# Shaping a minibinder for an anti-sigma kinase

A lone tryptophan sits on a helix of the anti-sigma regulatory factor (Ser/Thr protein kinase) from Eubacterium cellulosolvens. With nearby valines, leucines and isoleucines, it forms a hydrophobic patch beside the target's first strand, the site for a 73-residue minibinder. Every structure and outcome here comes from computational prediction, with no assay behind it.

Target: MNGNVTVELTIESKLENVELLTDWINTIMEGCSYPRKIQTKIDVVIDELFSNIVYYAYPDFVGKTTIRLEIPEDRSSLTMVFIDSGEEYNPLVFEDPDITLPADDRAIGGLGILVVKSLMDDIRYERKDNQNFLSLYKATT

Starting binder: ELDVVERLILNLNKILPKFAGATIKVTVPFPDGTTKTATITIDPDKVTKVEVTKNEDGTYTLRAYDKDGNEVN

Folding the sequences together gives this model.
């Protein structure tokens, strides 16, 4: 019961890095023997959230994002934290899409956060030290 | 047989070559029930292999090596 191993990846906040991030997380979760149904949920969450960070946190330049996994020894849960130093952006405030916008404009954020909320057991946002922290928790039982 | 730290490091080695330009950091808790940790930072542009040793006291030693087999500190 003594604490978690933590692994962090820091990468450029570019849409083409979504596949790299997904591959990284899938390899780690499978290697740590997380159930596939949990891996699948995390893949969906990454796809929705990383794209939003790329779009909203760094509108004028390519920044960096850190993705932290906190893995208990018994793999009873997973905590995933997205950390960036971009503009303040709390995705939790967009609970409903603005359906008055064209569909391609709406695809950026609104439905994605509802899906993330349905897949995770807890989600928390904090702006601290000029960084955005988005923490996601999933029990594996 | 392998614990979560050992599994993590083994699987990390599978993916290091893909991550040029990235940074990876691994933090391992001490077994003494405190909040103390040990941390290694891995630059995949320089590091091609990471090794883990589980010590008799339950701590871990993490080592990183470059393409020529030299340890990177």
């Amino acid at each position: 019961m003594n604490g978690n191993v933590t692994v962090e990846l820091t990468i450029e906040s570019k849409l083409e890095n979504v596949e790299l991030l997904t591959d990284w997380i899938n390899t780690i979760m499978e290697g740590c023997s997380y159930p596939r149904k949990i891996q699948t949920k995390i893949d969906v969450v990454i796809d929705e959230l990383f794209s939003n960070i790329v779009y909203y946190a760094y509108p004028d330049f390519v920044g960096k994002t850190t993705i932290r996994l906190e893995i208990p020894e018994d793999r009873s849960s997973l905590t995933m934290v997205f950390i960036d130093s971009g503009e303040e952006y709390n995705p939790l405030v967009f609970e409903d899409p603005d359906i008055t916008l064209p569909a391609d404009d709406r695809a950026i954020g609104g439905l994605g956060i509802l899906v993330v909320k349905s897949l995770m057991d807890d989600i928390r946002y904090e702006r601290k030290d000029n960084q955005n922290f988005l923490s996601l928790y999933k029990a594996t039982t | 047989e392998l614990d979560v730290v050992e599994r993590l490091i083994l699987n990390l080695n599978k993916i290091l070559p893909k991550f040029a330009g990235a940074t990876i950091k691994v933090t391992v808790p001490f077994p003494d029930g405190t909040t103390k940790t040990a941390t290694i930072t891995i630059d995949p542009d320089k590091v091609t292999k990471v090794e883990v040793t589980k010590n008799e006291d339950g701590t871990y030693t993490l080592r990183a090596y470059d393409k020529d087999g030299n340890e990177v500190n």

The binder's first helix lays V4, L8 and I15 along the patch, reaching that tryptophan, target W24. Its first strand pairs backbone to backbone with target T6, E8 and T10. Mutations are always in the binder, and each variant is built on and compared with the template, the best design so far.

## The paired strands and the helix beside them

What does L12I/K25L/P29Q do to the starting design? It is predicted to diminish binding sharply. In the template, L12 grazes target W24, K25 forms a salt bridge with target E8, and P29 rests on target G3 and N4. The variant cannot be placed reliably, so there are no new contacts to interpret.

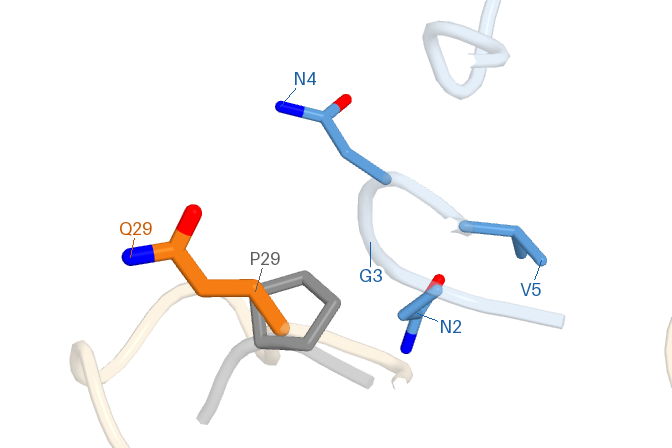
P29Q near target N2, G3, N4 and V5, with the old side chain gray, the new one orange and target residues blue. Each close-up shows one of several predicted models, with close polar atoms joined by dashes; the text follows the consensus of the predictions, so the two can differ.

How does V4I/K18L/K25I fare? The modelled interaction gets weaker. Replacing the lysines removes salt bridges to target D23 and E8, while the larger I4 trades target V5, I71 and E73 for C32. Binder V5 and L8 also leave target V5, so either lost charge pairing or disturbed packing could be responsible.

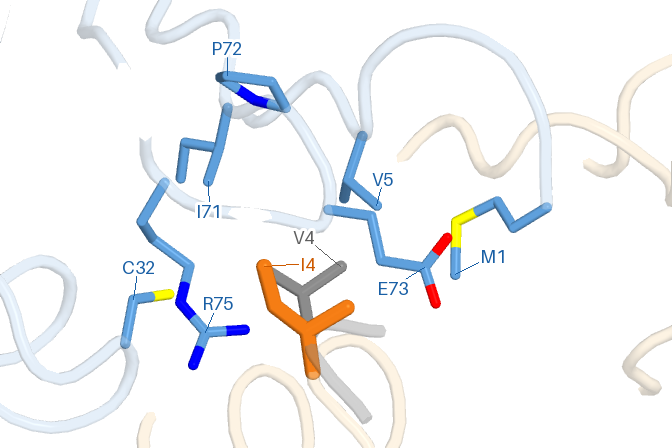
V4I among target V5, C32, I71, E73 and R75.

Where does V5L/I24L/T27D rank? Far lower. On the strand, L24 adds target W24 to its contact with target L9, and D27 keeps the backbone bond to target T6. On the helix, L5 still meets target V5, though L8 loses it. These modest shifts do not explain the drop.

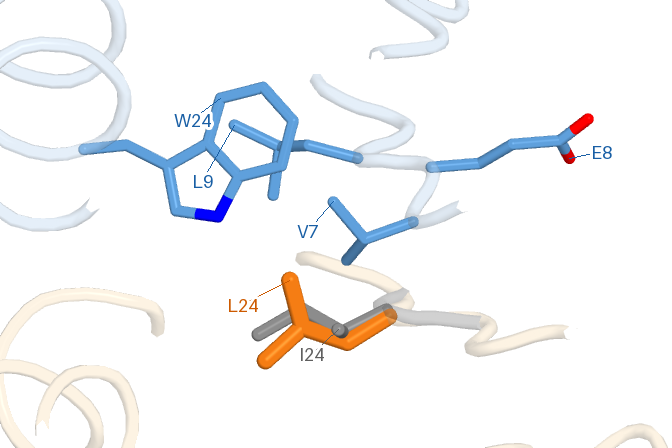
I24L beside target V7, E8, L9 and W24.

## The loop near the target's N terminus

What about F30N alone, just past the binder's first strand? It is predicted to boost binding and enters the template. F30 has no stable partner, whereas N30 brushes target N2, which binder P29 now also meets. The salt bridge from K18 to target D23 disappears. A small polar residue may suit this loop better than an aromatic ring.

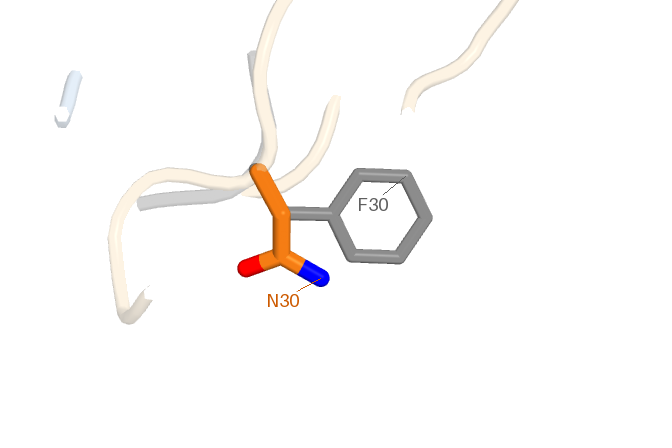
F30N, with no target residue close enough to be drawn.

And P31T, next door? It is predicted to be harmless but no help, so the template stays. A backbone hydrogen bond to target N2 gives way to packing against target M1, apparently an even trade.

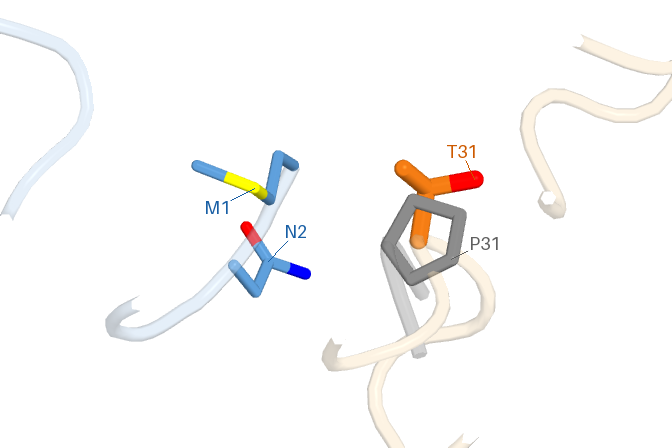
P31T beside target M1 and N2.

## The hydrophobic patch and its rim

What comes of I24L/V26I/T48A, all on strands? The set is predicted to be very damaging. L24 again reaches target W24, I26 only skims target T6 and V7, and position 48 has no lasting contact before or after. P31 loses its bond to target N2, while K18 regains target D23. The contacts offer no clear cause.

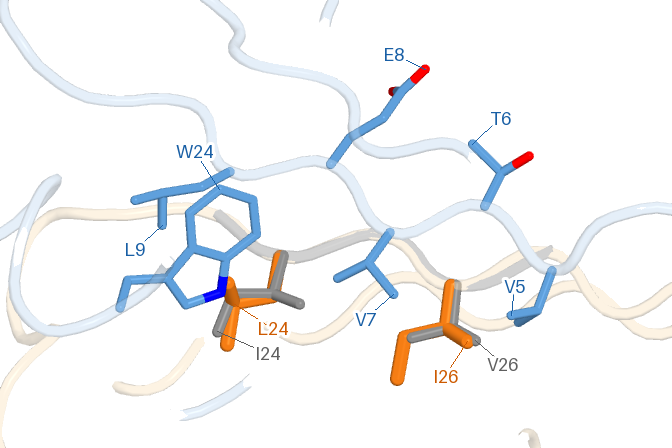
I24L and V26I along target V5 to L9, with target W24.

How does the template respond to R7T/T23Y/K25Y? The modelled interaction gets much weaker. Both tyrosines preserve the backbone pairing with target T10 and E8. On the helix, R7 hydrogen-bonds to target S33 and the backbone of target G31, whereas the short T7 merely leans on target C32. Lost reach may contribute, though the tyrosines could too.

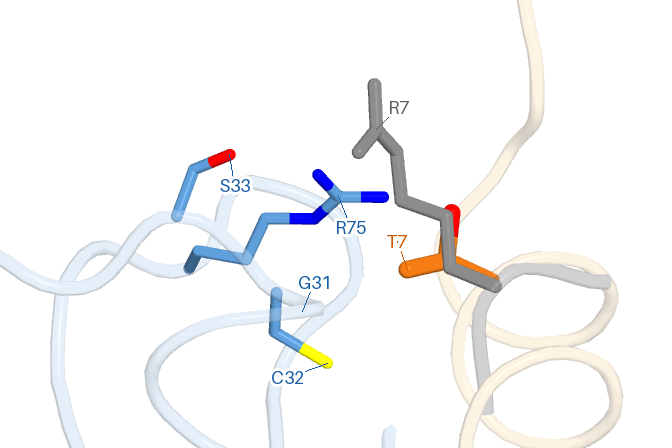
R7T near target G31, C32, S33 and R75.

Does R7L/I15F/A22Q rank higher or lower? Much lower. L7 lies against target G31, but its side chain cannot make arginine's hydrogen bonds. F15 covers target D23, W24 and T27, loop residue Q22 meets target I11, and P29 loses target M1 and N2. The new packing seemingly fails to offset the losses.

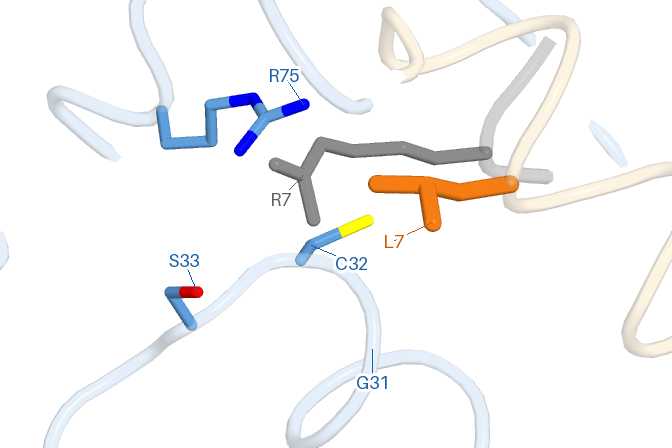
R7L near target G31, C32, S33 and R75.

What happens with D3S/F19L/V26I? The combination is predicted to be advantageous, and all three mutations carry forward. The smaller loop residue L19 gives up target L9 but retains target L20 and W24, while I26 now settles against target V7. S3 grazes target E73 as D3 does, without the like charge. A better hydrophobic fit and reduced repulsion are both plausible, but neither is isolated.

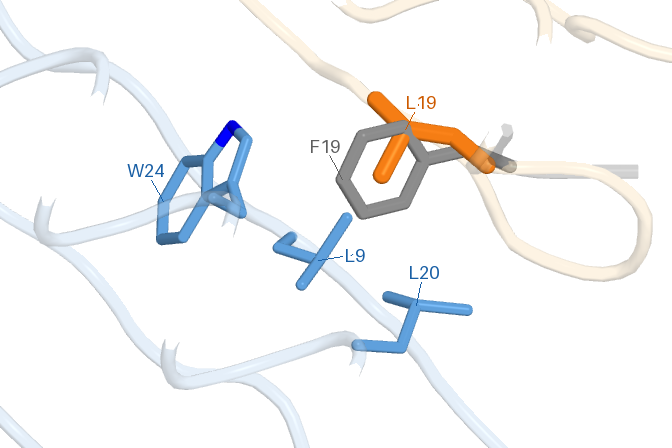
F19L among target L9, L20 and W24.

On this template, what is the effect of E1S/N11A/I24L? It is predicted to be tolerated, without gain, and is not kept. Position 1 stays uninvolved, A11 meets target T27 as N11 does, and L24 adds target W24. I26 loses target V7, and R7 loses target G31. I24L therefore does not always bring a large drop, and its surroundings may matter.

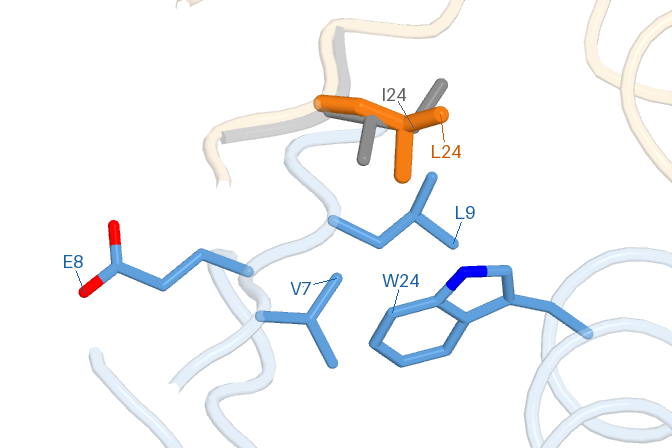
I24L with target V7, E8, L9 and W24.

What does R7W/I15H/A22N bring? It is predicted to be very harmful. W7 touches target G31 but makes neither of arginine's hydrogen bonds. H15 gains a hydrogen bond to target T27 while leaving target D23, and N22 shifts from target L9 to I11. The loss at position 7 is again a suspect, as is a more polar residue at 15.

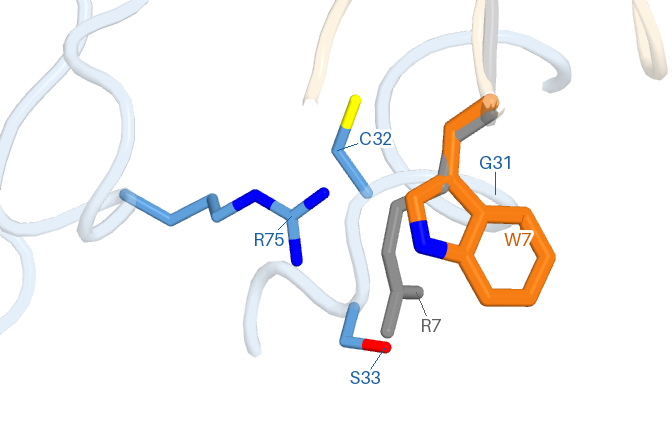
R7W near target G31, C32, S33 and R75.

## The edges of the interface

Does R63K, on the binder's fourth strand, change anything? The modelled interaction stays about level, and the template is unchanged. Both side chains are positive, and neither holds a contact with the target.

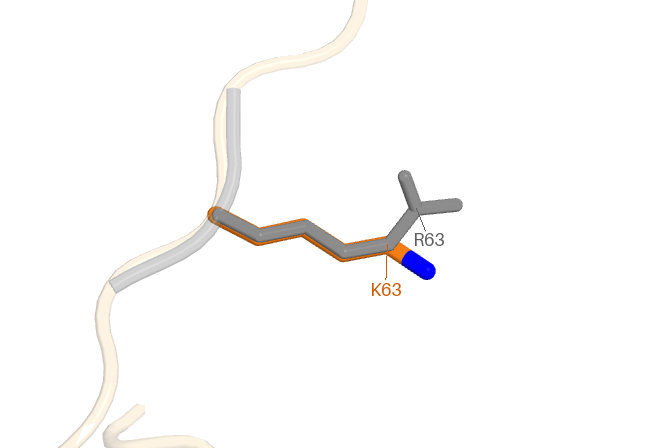
R63K, with no target residue within drawing distance.

How about V4A/R7I/A20G? It is predicted to diminish binding. A4 keeps its backbone bond to target E73 but no longer reaches target V5 and I71. I7 retains only target C32, and G20 loses a faint touch on target L20. Both thinner packing and missing hydrogen bonds may count.

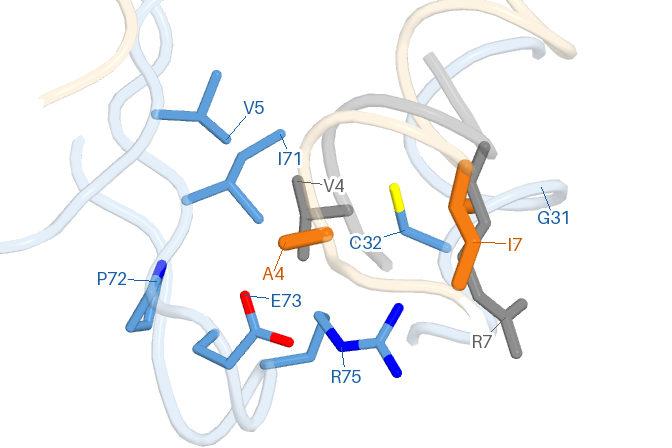
V4A and R7I among target V5, G31, C32, I71, E73 and R75.

Where does S3A/V5A/R7K land? It ranks about even with the template and is not adopted. Positions 3 and 5 remain marginal, skimming target E73 and V5 respectively. K7 lets go of target G31 but keeps target C32 and the bond to target S33. This suggests that a long hydrogen-bond donor suffices, even near the positive target R75.

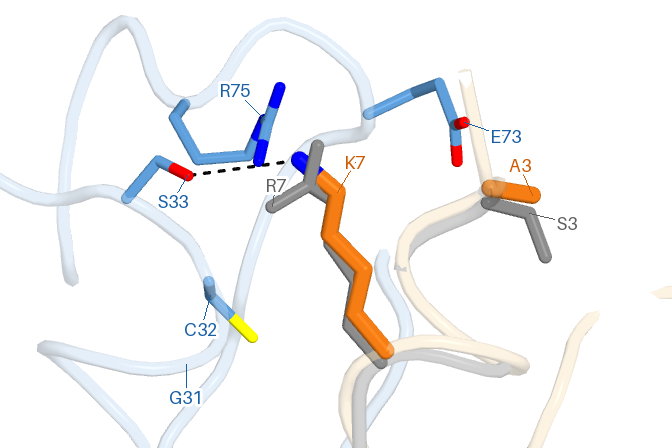
R7K and S3A near target G31, C32, S33, E73 and R75.

What follows from S3G/K25R/N30I? The modelled interaction gets weaker. R25 adds a salt bridge to target E8, G3 still brushes target E73, and position 30 remains without a steady partner. Meanwhile L8 loses target V5, and N11 loses target T27. Looser helix packing or a hydrophobic residue back at 30 may outweigh the new charge pair.

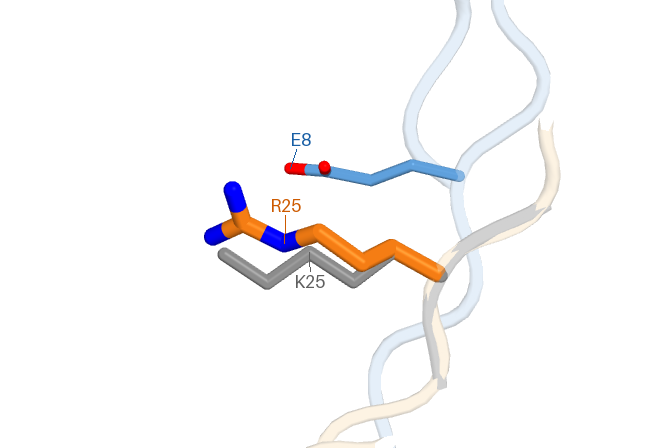
K25R beside target E8.

How does E1S/N11A/P29F compare? It is predicted to be helpful and becomes the template. Unlike proline, F29 has a backbone NH, and it extends the strand pairing to target N4 while lying against target N4 and T6. A11 meets target T27 and I28, S1 stays free, and R7 loses target G31. Since E1S/N11A gives no gain alongside I24L, P29F is the likeliest contributor, although it is not tested alone.

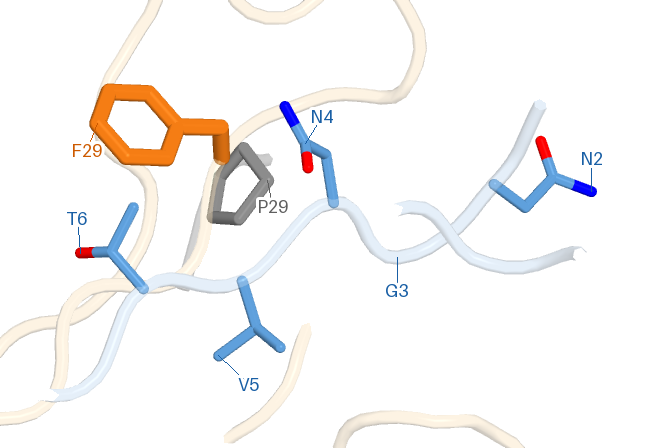
P29F along target N2, G3, N4, V5 and T6.

What does R7T do by itself? The variant ranks lower, so arginine stays. T7 nestles against target G31 and C32 and hydrogen-bonds to target R75, but the bond to target S33 is gone. L8 also loses target V5, and F29 loses target T6. Reaching target S33 seems to matter more than removing a like charge.

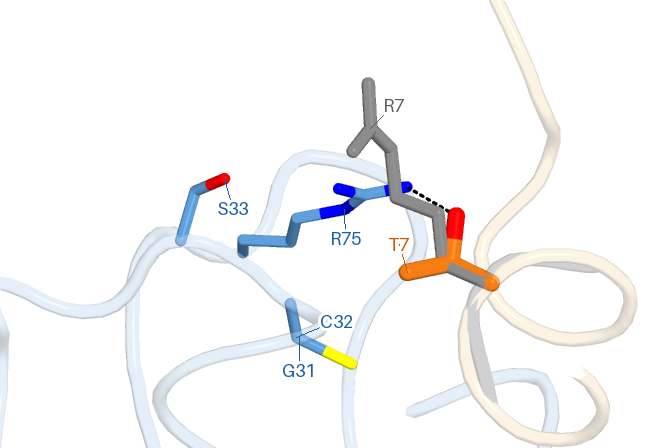
R7T with target G31, C32, S33 and R75.

## The whole interface

The best design carries E1S/D3S/N11A/F19L/V26I/P29F/F30N. It ranks far higher than the start, and its interface is predicted with confidence.

Its sequence: SLSVVERLILALNKILPKLAGATIKITVFNPDGTTKTATITIDPDKVTKVEVTKNEDGTYTLRAYDKDGNEVN

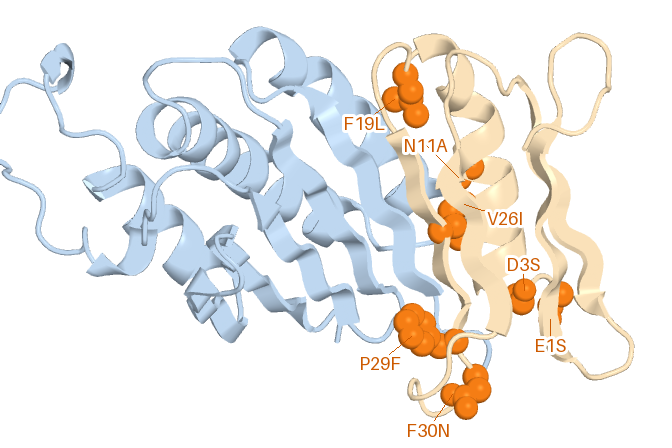
The final complex, with the target pale blue, the binder pale orange and side chains that differ from the start as orange spheres.

The predictions favor an aliphatic face on the binder's helix and the following loop. V4 fits against target V5 and I71, L8 against target V5, V7 and I28, and a small A11 against target T27 and I28, while I15 and L19 share target W24. At the rim, they favor a long hydrogen-bond donor at position 7, arginine or apparently lysine, that reaches target S33.

Along the strand, they favor backbone pairing from binder positions 23, 25, 27 and 29 to target T10, E8, T6 and N4. Hydrophobic side chains accompany it, with I26 on target V7 and F29 on target N4 and T6, followed by a polar asparagine at 30.

The clearest thing to avoid is a short or hydrophobic residue at position 7. Variants replacing binder V4, I15 or K25 also all rank lower, but each carries other mutations, so the case for keeping those three is less certain.